Engineer: The target is ribosomal silencing factor RsfS from Bacillota: MLTPREIADTAVKTLDAKQAKDIKLLHTTDLTVLADYFIICTATSSTHVKTLTDEVDKALSELGEPPLRREGYRGGGWILLDFGCVIVHIFQQDMREFYNLEHLWSDAEEISLSALPGPTA

The starting nanobody, numbered sequentially, is: DVQLVESGGGLVQPGGSLRLSCAASGRTFSNNGYGWFRQAPGKAREFVVAIGNDGHTADAVSLEGRFTISRDNAKNTVYLQINSLRPEDTAVYYCASGRKLKPGLLYDEKSYDYWGQGTLVTVSS

Modelled complex:
């Protein structure tokens, strides 16, 4: 079983490897009992939303941590994957701006991605 | 004030399909999100599927996509389509409604203000 942080790191690395933009990792343990980490990223198209969703699901499922729930629009500009302790939101830009979820969690500590292994950290 | 009445429950064979209905009356249907939850004997109530007021949906991945929610705003009715029924699907199924359901919270019982009385689905062995 992966720790909440290991799940979050795997999701971020997968998103980055598949060219997700503006990835944010928020530490929410002290703000809600629903999750320890909240990940937000931007996809460039509805096809890219689906690709990112499928790749994160695949990566974590292969490690024994399949998503518990999903939410979003079919073929749309937004999907959420809920891994229990980690929640991943994948948006096209206009939907990200519309929902403005970063302001909902504005009190959360944003974890620096420069410390994660990867070509652009 | 919202009243929710579920119908369509009953005894079904494994592998069969069933459609449950939830008729909503009272306050404006289109401003609410709706969810289906179920409670098997001796178990905690669990989330099945939900639909927000803007049409986005949530589902429990463990149910393998066998449960589909839809809404008909003209009839003020929410539906649950259950396919490939299994004995472990035997439960009382509840319809619930709530306002201003936030993204990622459609699964949470505390998001829902009004609950139906439930309809029993029994999947025979």
């Amino acid at each position: 079983m992966l720790t909440p942080r290991e799940i979050a790191d795997t999701a971020v690395k997968t998103l980055d490897a598949k060219q997700a933009k503006d990835i944010k990792l928020l530490h929410t343990t002290d703000l809600t009992v629903l999750a320890d980490y909240f990940i937000i990223c931007t996809a460039t198209s509805s096809t890219h939303v689906k690709t990112l969703t499928d790749e994160v699901d695949k990566a974590l499922s292969e490690l024994g941590e399949p998503p518990l729930r999903r939410e979003g629009y079919r073929g749309g500009g937004w999907i959420l994957l809920d891994f229990g302790c980690v929640i991943v939101h994948i948006f096209q830009q206009d939907m990200r701006e519309f929902y403005n979820l970063e302001h909902l969690w504005s009190d959360a500590e944003e974890i620096s991605l420069s410390a994660l292994p990867g070509p652009t950290a | 004030d919202v009243q929710l009445v579920e119908s369509g429950g009953g005894l079904v064979q494994p592998g069969g399909s069933l459609r449950l209905s939830c008729a909503a009356s009272g306050r404006t249907f289109s401003n609410n999100g709706y969810g289906w939850f179920r409670q098997a004997p001796g178990k905690a109530r669990e989330f099945v599927v939900a639909i927000g007021n803007d049409g986005h949906t949530a589902d429990a991945v463990s149910l393998e996509g066998r449960f589909t929610i839809s809404r008909d705003n003209a009839k003020n009715t929410v539906y649950l389509q259950i396919n490939s029924l299994r004995p472990e699907d035997t439960a009382v199924y509840y319809c619930a409604s709530g306002r201003k359901l936030k993204p990622g919270l459609l699964y949470d019982e505390k998001s829902y203000d009004y609950w139906g009385q439930g309809t029993l689905v029994t999947v025979s062995s």

Analyst: All structures and binding changes here are computed predictions, not measurements.

Engineer: In the binder's CDR2, D54 hydrogen-bonds to target Y73 and Y99. In CDR3, K102 grazes target E71 and L104, and G104's backbone bonds to E71. Is binding lower or higher after D54E+K102G+G104L?

Analyst: Much lower, as predicted. No reliable pose emerges, so the cause is unclear and the start remains the best design so far.

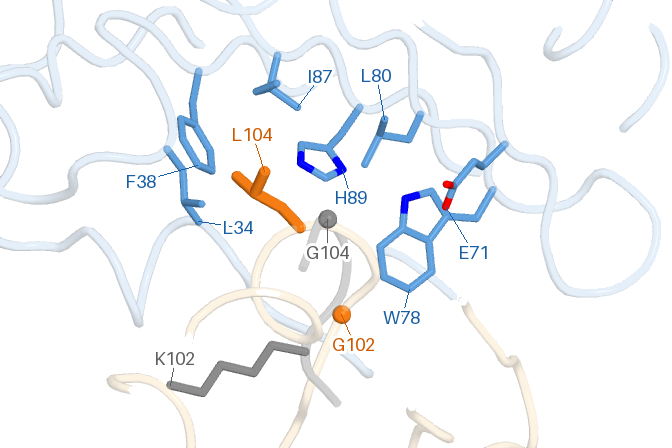
G104L and K102G near target E71, W78 and L80, with old side chains gray, new ones orange and target residues blue. In every panel, a dashed line is a polar contact in that particular model; the discussion ignores those that don't recur across predictions.

Engineer: Binder Y107, in CDR3, rests against target R69. Where does G104A+Y107N stand, given that it also alters the glycine bonded to E71?

Analyst: Far behind in predicted binding, with no dependable pose. Asparagine may lack the broad face that suits arginine, but the mutations aren't separated.

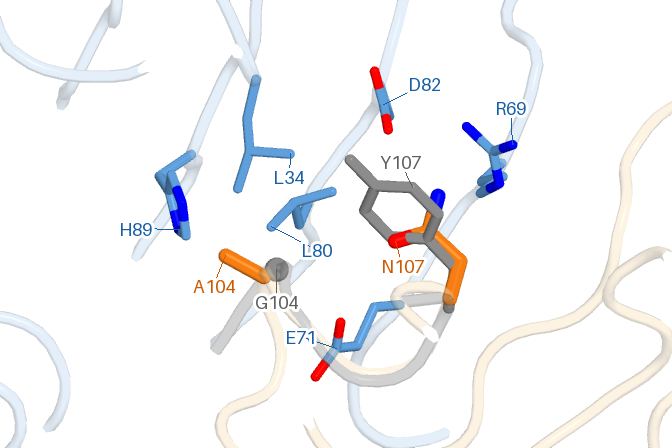
G104A and Y107N overlaid on the earlier pose, near target R69 and E71.

Engineer: Would D54L+Y107P, replacing the same aspartate and tyrosine, be a gain or a loss?

Analyst: A predicted loss, with uncertain placement. Leucine cannot make aspartate's side-chain hydrogen bonds, and proline may distort CDR3.

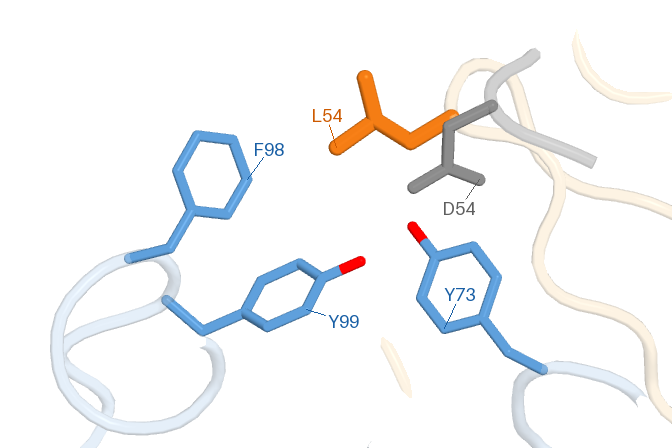
D54L near target Y73, F98 and Y99.

Engineer: Binder A58 and L106 both lie against target E71, G104's partner. How would you describe the impact of A58T+G104R+L106F?

Analyst: Strongly negative, most likely. The model cannot place it confidently; enlarging all three might crowd E71.

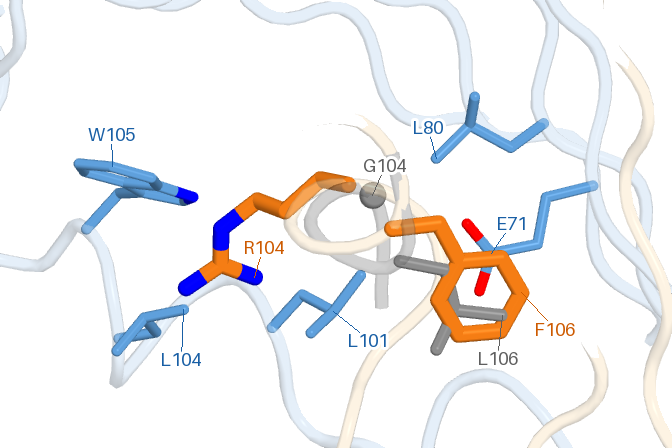
G104R and L106F overlaid on the earlier pose, near target E71 and L80.

Engineer: Binder D59 pairs backbones with target R70 and forms a salt bridge to it, while D108 brushes target L34. Would D59R+D108T make binding worse or better?

Analyst: Much worse, the prediction says. The pose is unresolved, though an arginine facing R70 plausibly turns attraction into repulsion.

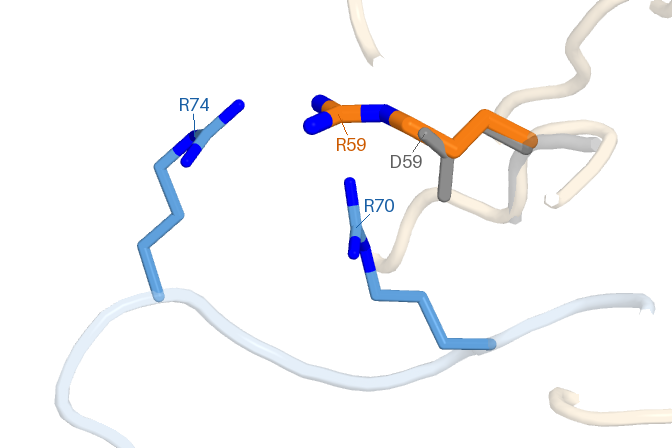
D59R overlaid on the earlier pose, near target R70 and R74.

Engineer: Binder H56 hydrogen-bonds to target E71 and contacts G72, Y73 and W78; T57 pairs backbones with G72. Is H56L+T57Y expected to keep, gain or lose binding?

Analyst: Likely to gain, and it becomes the best design so far. L56 sits against target Y73 and W78. Y57 keeps the backbone pairing and covers G72, Y73 and R74. Binder G55 gains a backbone bond to R74, while the H56–E71 and D54–Y73 bonds disappear. Greasy and aromatic contact along this strand probably outweighs those losses.

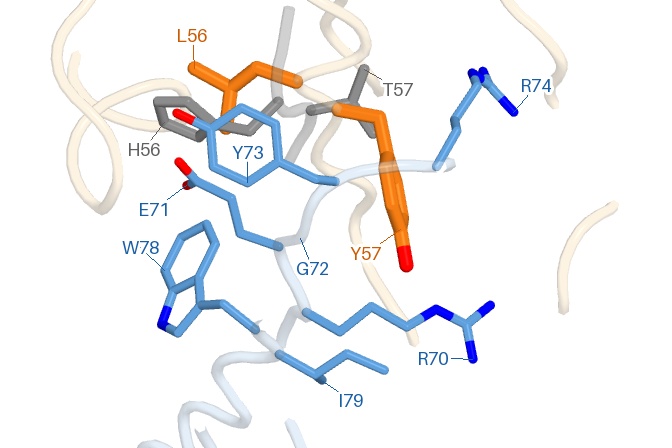
H56L and T57Y near target G72, Y73, R74 and W78.

Engineer: Binder Y57 now covers that stretch, D59 holds target R70, and P103 leans on target W78 and Y99. Is binding lower or higher after Y57T+D59E+P103H?

Analyst: Predicted to be much lower, without a trustworthy pose. Glutamate preserves the charge, so I suspect the lost tyrosine surface.

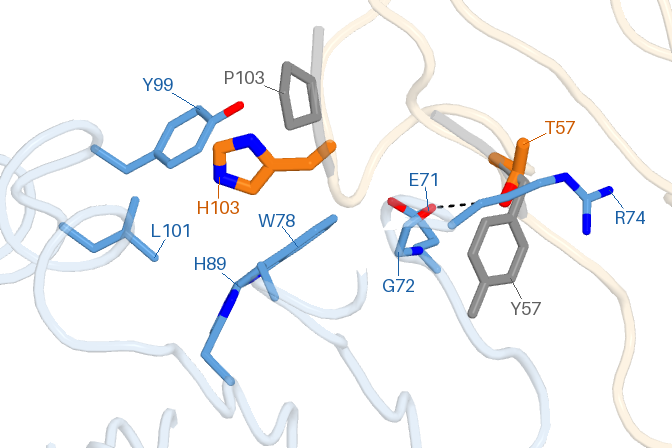
Y57T and P103H near target G72, R74, W78 and Y99.

Engineer: Binder D54 now only skims target Y73, and L106 still meets E71. Where does D54Y+L106Y stand?

Analyst: Far behind the best design so far, by prediction. No clear pose forms, and the old contacts don't explain why.

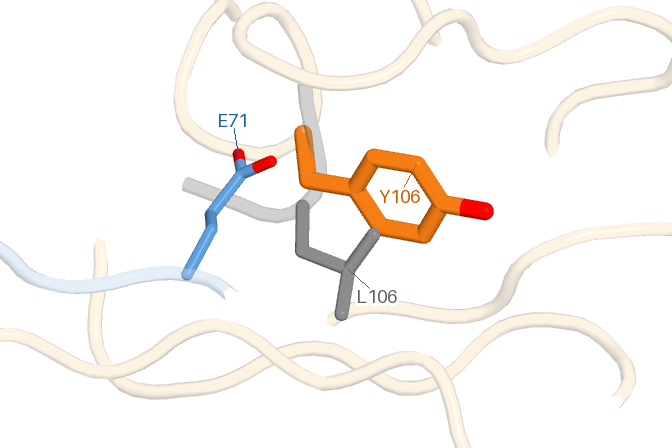
L106Y near target E71.

Engineer: Binder L56 touches target Y73 and W78, and P103 touches W78 and Y99. Would L56I+P103Y be a gain or a loss?

Analyst: A large predicted loss, with the docking uncertain. Both positions border W78, where side-chain shape may matter as much as hydrophobicity.

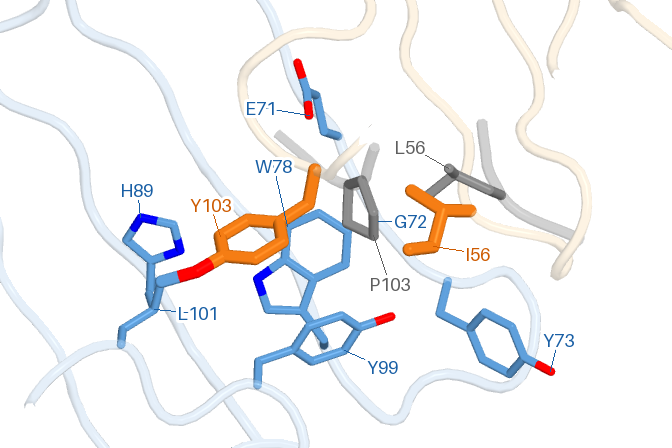
L56I and P103Y near target Y73, W78 and Y99.

Engineer: Binder I51 grazes target R74. What is the impact of I51A+L56K+L106I, which also replaces the leucines against W78 and E71?

Analyst: Very negative, most likely, and no convincing pose appears. Lysine may put a charge where the target's aromatic rings prefer a nonpolar neighbor.

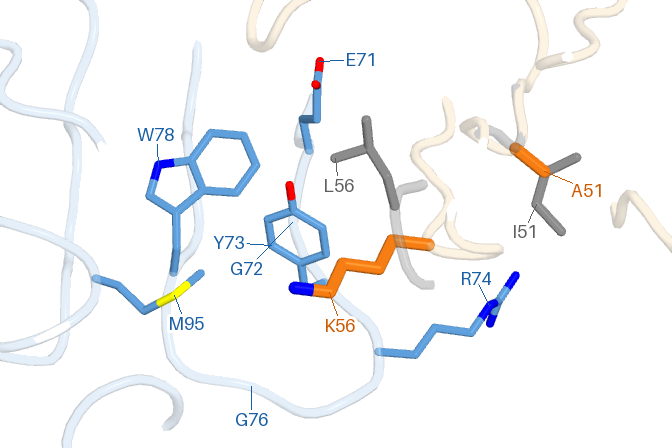
I51A and L56K overlaid on the earlier pose, near target Y73, R74 and W78.

Engineer: Binder D54 and L56 both reach target Y73. Would D54L+L56W make binding worse or better?

Analyst: Far worse in the model, which settles on no pose. Tryptophan could be too bulky between Y73 and W78, though D54L may contribute.

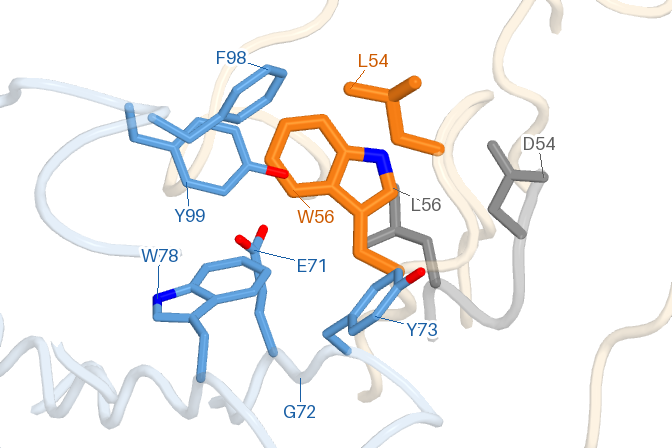
D54L and L56W near target Y73, W78 and Y99.

Engineer: With binder Y57 along target G72 to R74 and L106 against E71, should Y57T+L106H keep, gain or lose binding?

Analyst: Likely to lose a great deal. Its placement is unreliable, but removing the tyrosine ring is again a suspect.

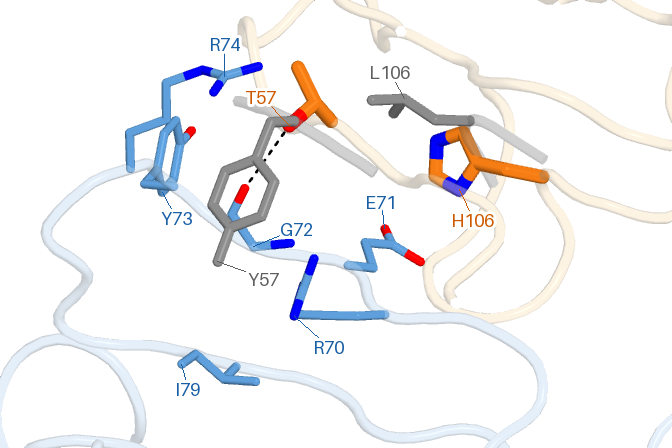
Y57T and L106H near target E71, G72, Y73 and R74.

Engineer: Y57R+D59G+L106V changes those two positions plus the aspartate bridging to target R70. Is binding lower or higher?

Analyst: Much lower, as computed, with no credible pose. Adding positive charge and removing negative charge beside target R70 and R74 could be unfavorable.

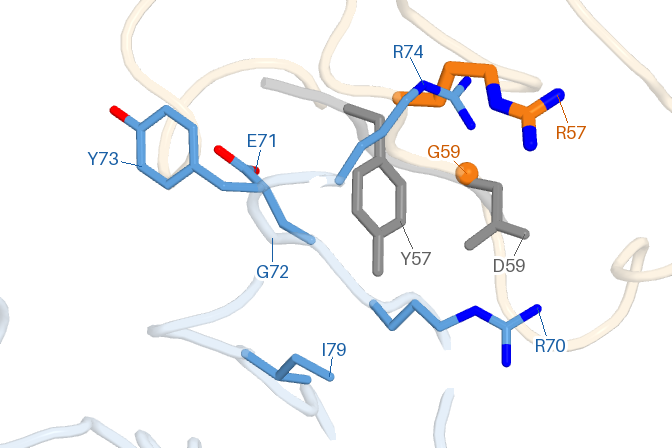
Y57R and D59G overlaid on the earlier pose, near target R70 and R74.

Engineer: Binder D59 still bridges to target R70, and Y107 rests on R69. Where does D59S+Y107F stand?

Analyst: Ahead in predicted binding, so both mutations carry forward. S59 retains only the backbone bond to R70, and binder framework residue E64 picks up a salt bridge to that arginine. F107 contacts target L34 as well as R69, while binder L106 leaves E71. Dropping the hydroxyl may suit nonpolar L34, and E64 may compensate for the missing aspartate.

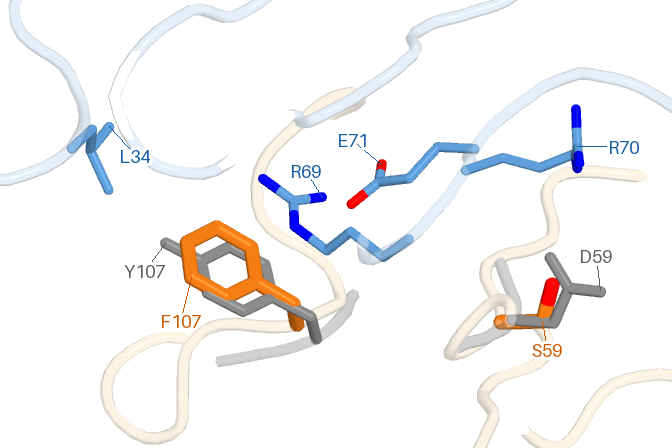
D59S and Y107F near target L34, R69 and R70.

Engineer: Binder Y57 now spans target R70 through R74, and F107 touches L34 and R69. Would Y57T+F107Y be a gain or a loss?

Analyst: A large predicted loss. T57 keeps only the backbone bond to G72, and Y107 keeps R69 but not L34. Both reversions shed contact, so the backbone bond apparently cannot substitute for side-chain coverage.

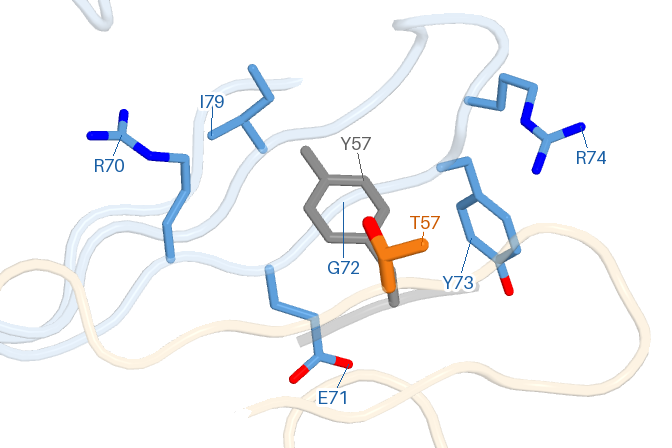
Y57T near target R70, G72, Y73 and R74.

Engineer: Binder Y57 covers that same stretch, S59 pairs with target R70, and D108 brushes L34. What is the impact of Y57G+S59F+D108V?

Analyst: Sharply negative, most likely, with the pose in doubt. Glycine removes the ring's contacts and might loosen the paired backbone.

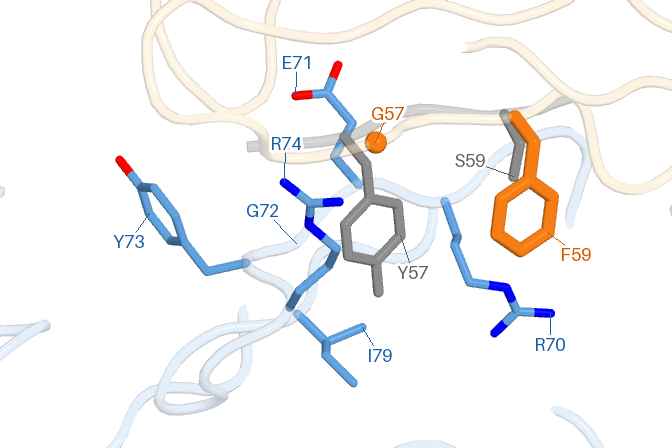
Y57G and S59F overlaid on the earlier pose, near target R70, G72 and R74.

Engineer: Binder S59 pairs with target R70, P103 leans on W78 and Y99, and G104's backbone has been bonding to E71. Would S59E+P103H+G104Q make binding worse or better?

Analyst: Better, the prediction says, and all three are kept. E59 forms a salt bridge to R70 as binder E64 loses its own. H103 bonds to target Y99's backbone and touches target L104, while Q104 only grazes E71. Binder K102 now contacts target F98 and bonds to its backbone. Binder L56 gains G72, Y57 loses E71, and F107 loses L34.

CDR3 seems to resettle against the target's helical residues, though no mutation can be credited alone. E59 and H103 appeared earlier in a losing variant with Y57T, and other replacements of G104 were in losing variants too, so context evidently matters.

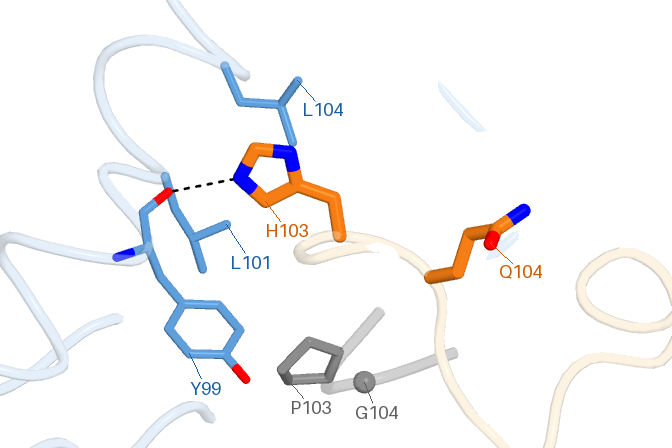
P103H and G104Q near target Y99, L101 and L104, with the old binder overlaid on the new pose.

Engineer: Which design is best overall?

Analyst: This last one, with a confidently modelled interface and predicted binding far better than the start. It carries H56L+T57Y+D59E+P103H+G104Q+Y107F: DVQLVESGGGLVQPGGSLRLSCAASGRTFSNNGYGWFRQAPGKAREFVVAIGNDGLYAEAVSLEGRFTISRDNAKNTVYLQINSLRPEDTAVYYCASGRKLKHQLLFDEKSYDYWGQGTLVTVSS

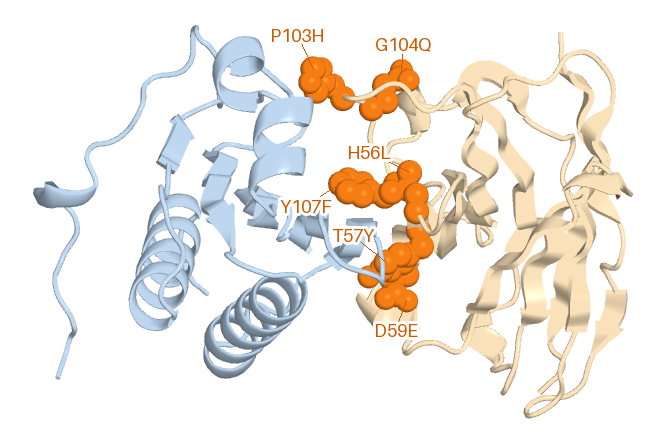
The final complex, with the target pale blue, the binder pale orange and changed side chains as orange spheres.

Engineer: What does this target want from a binder?

Analyst: The predictions favor backbone pairing along its exposed strand: binder 57 with target G72, 59 with R70, and framework V61 with L68. On that support, they favor leucine at 56 against target Y73 and W78, tyrosine at 57 reaching from R70 to R74, and an acidic side chain near R70.

Binder F47 and F107 offer aromatic faces to target R69. Binder L105 covers target W78 and L80, the backbones of 106 and 107 bond to E71, and K102 and H103 bond to the backbones of target F98 and Y99.

The predictions argue against positive charge facing R70, removing the ring at 57 or 107, and replacing L56 or L106. Variants changing D54 also fared poorly. Because every round combined mutations, these preferences remain inferences.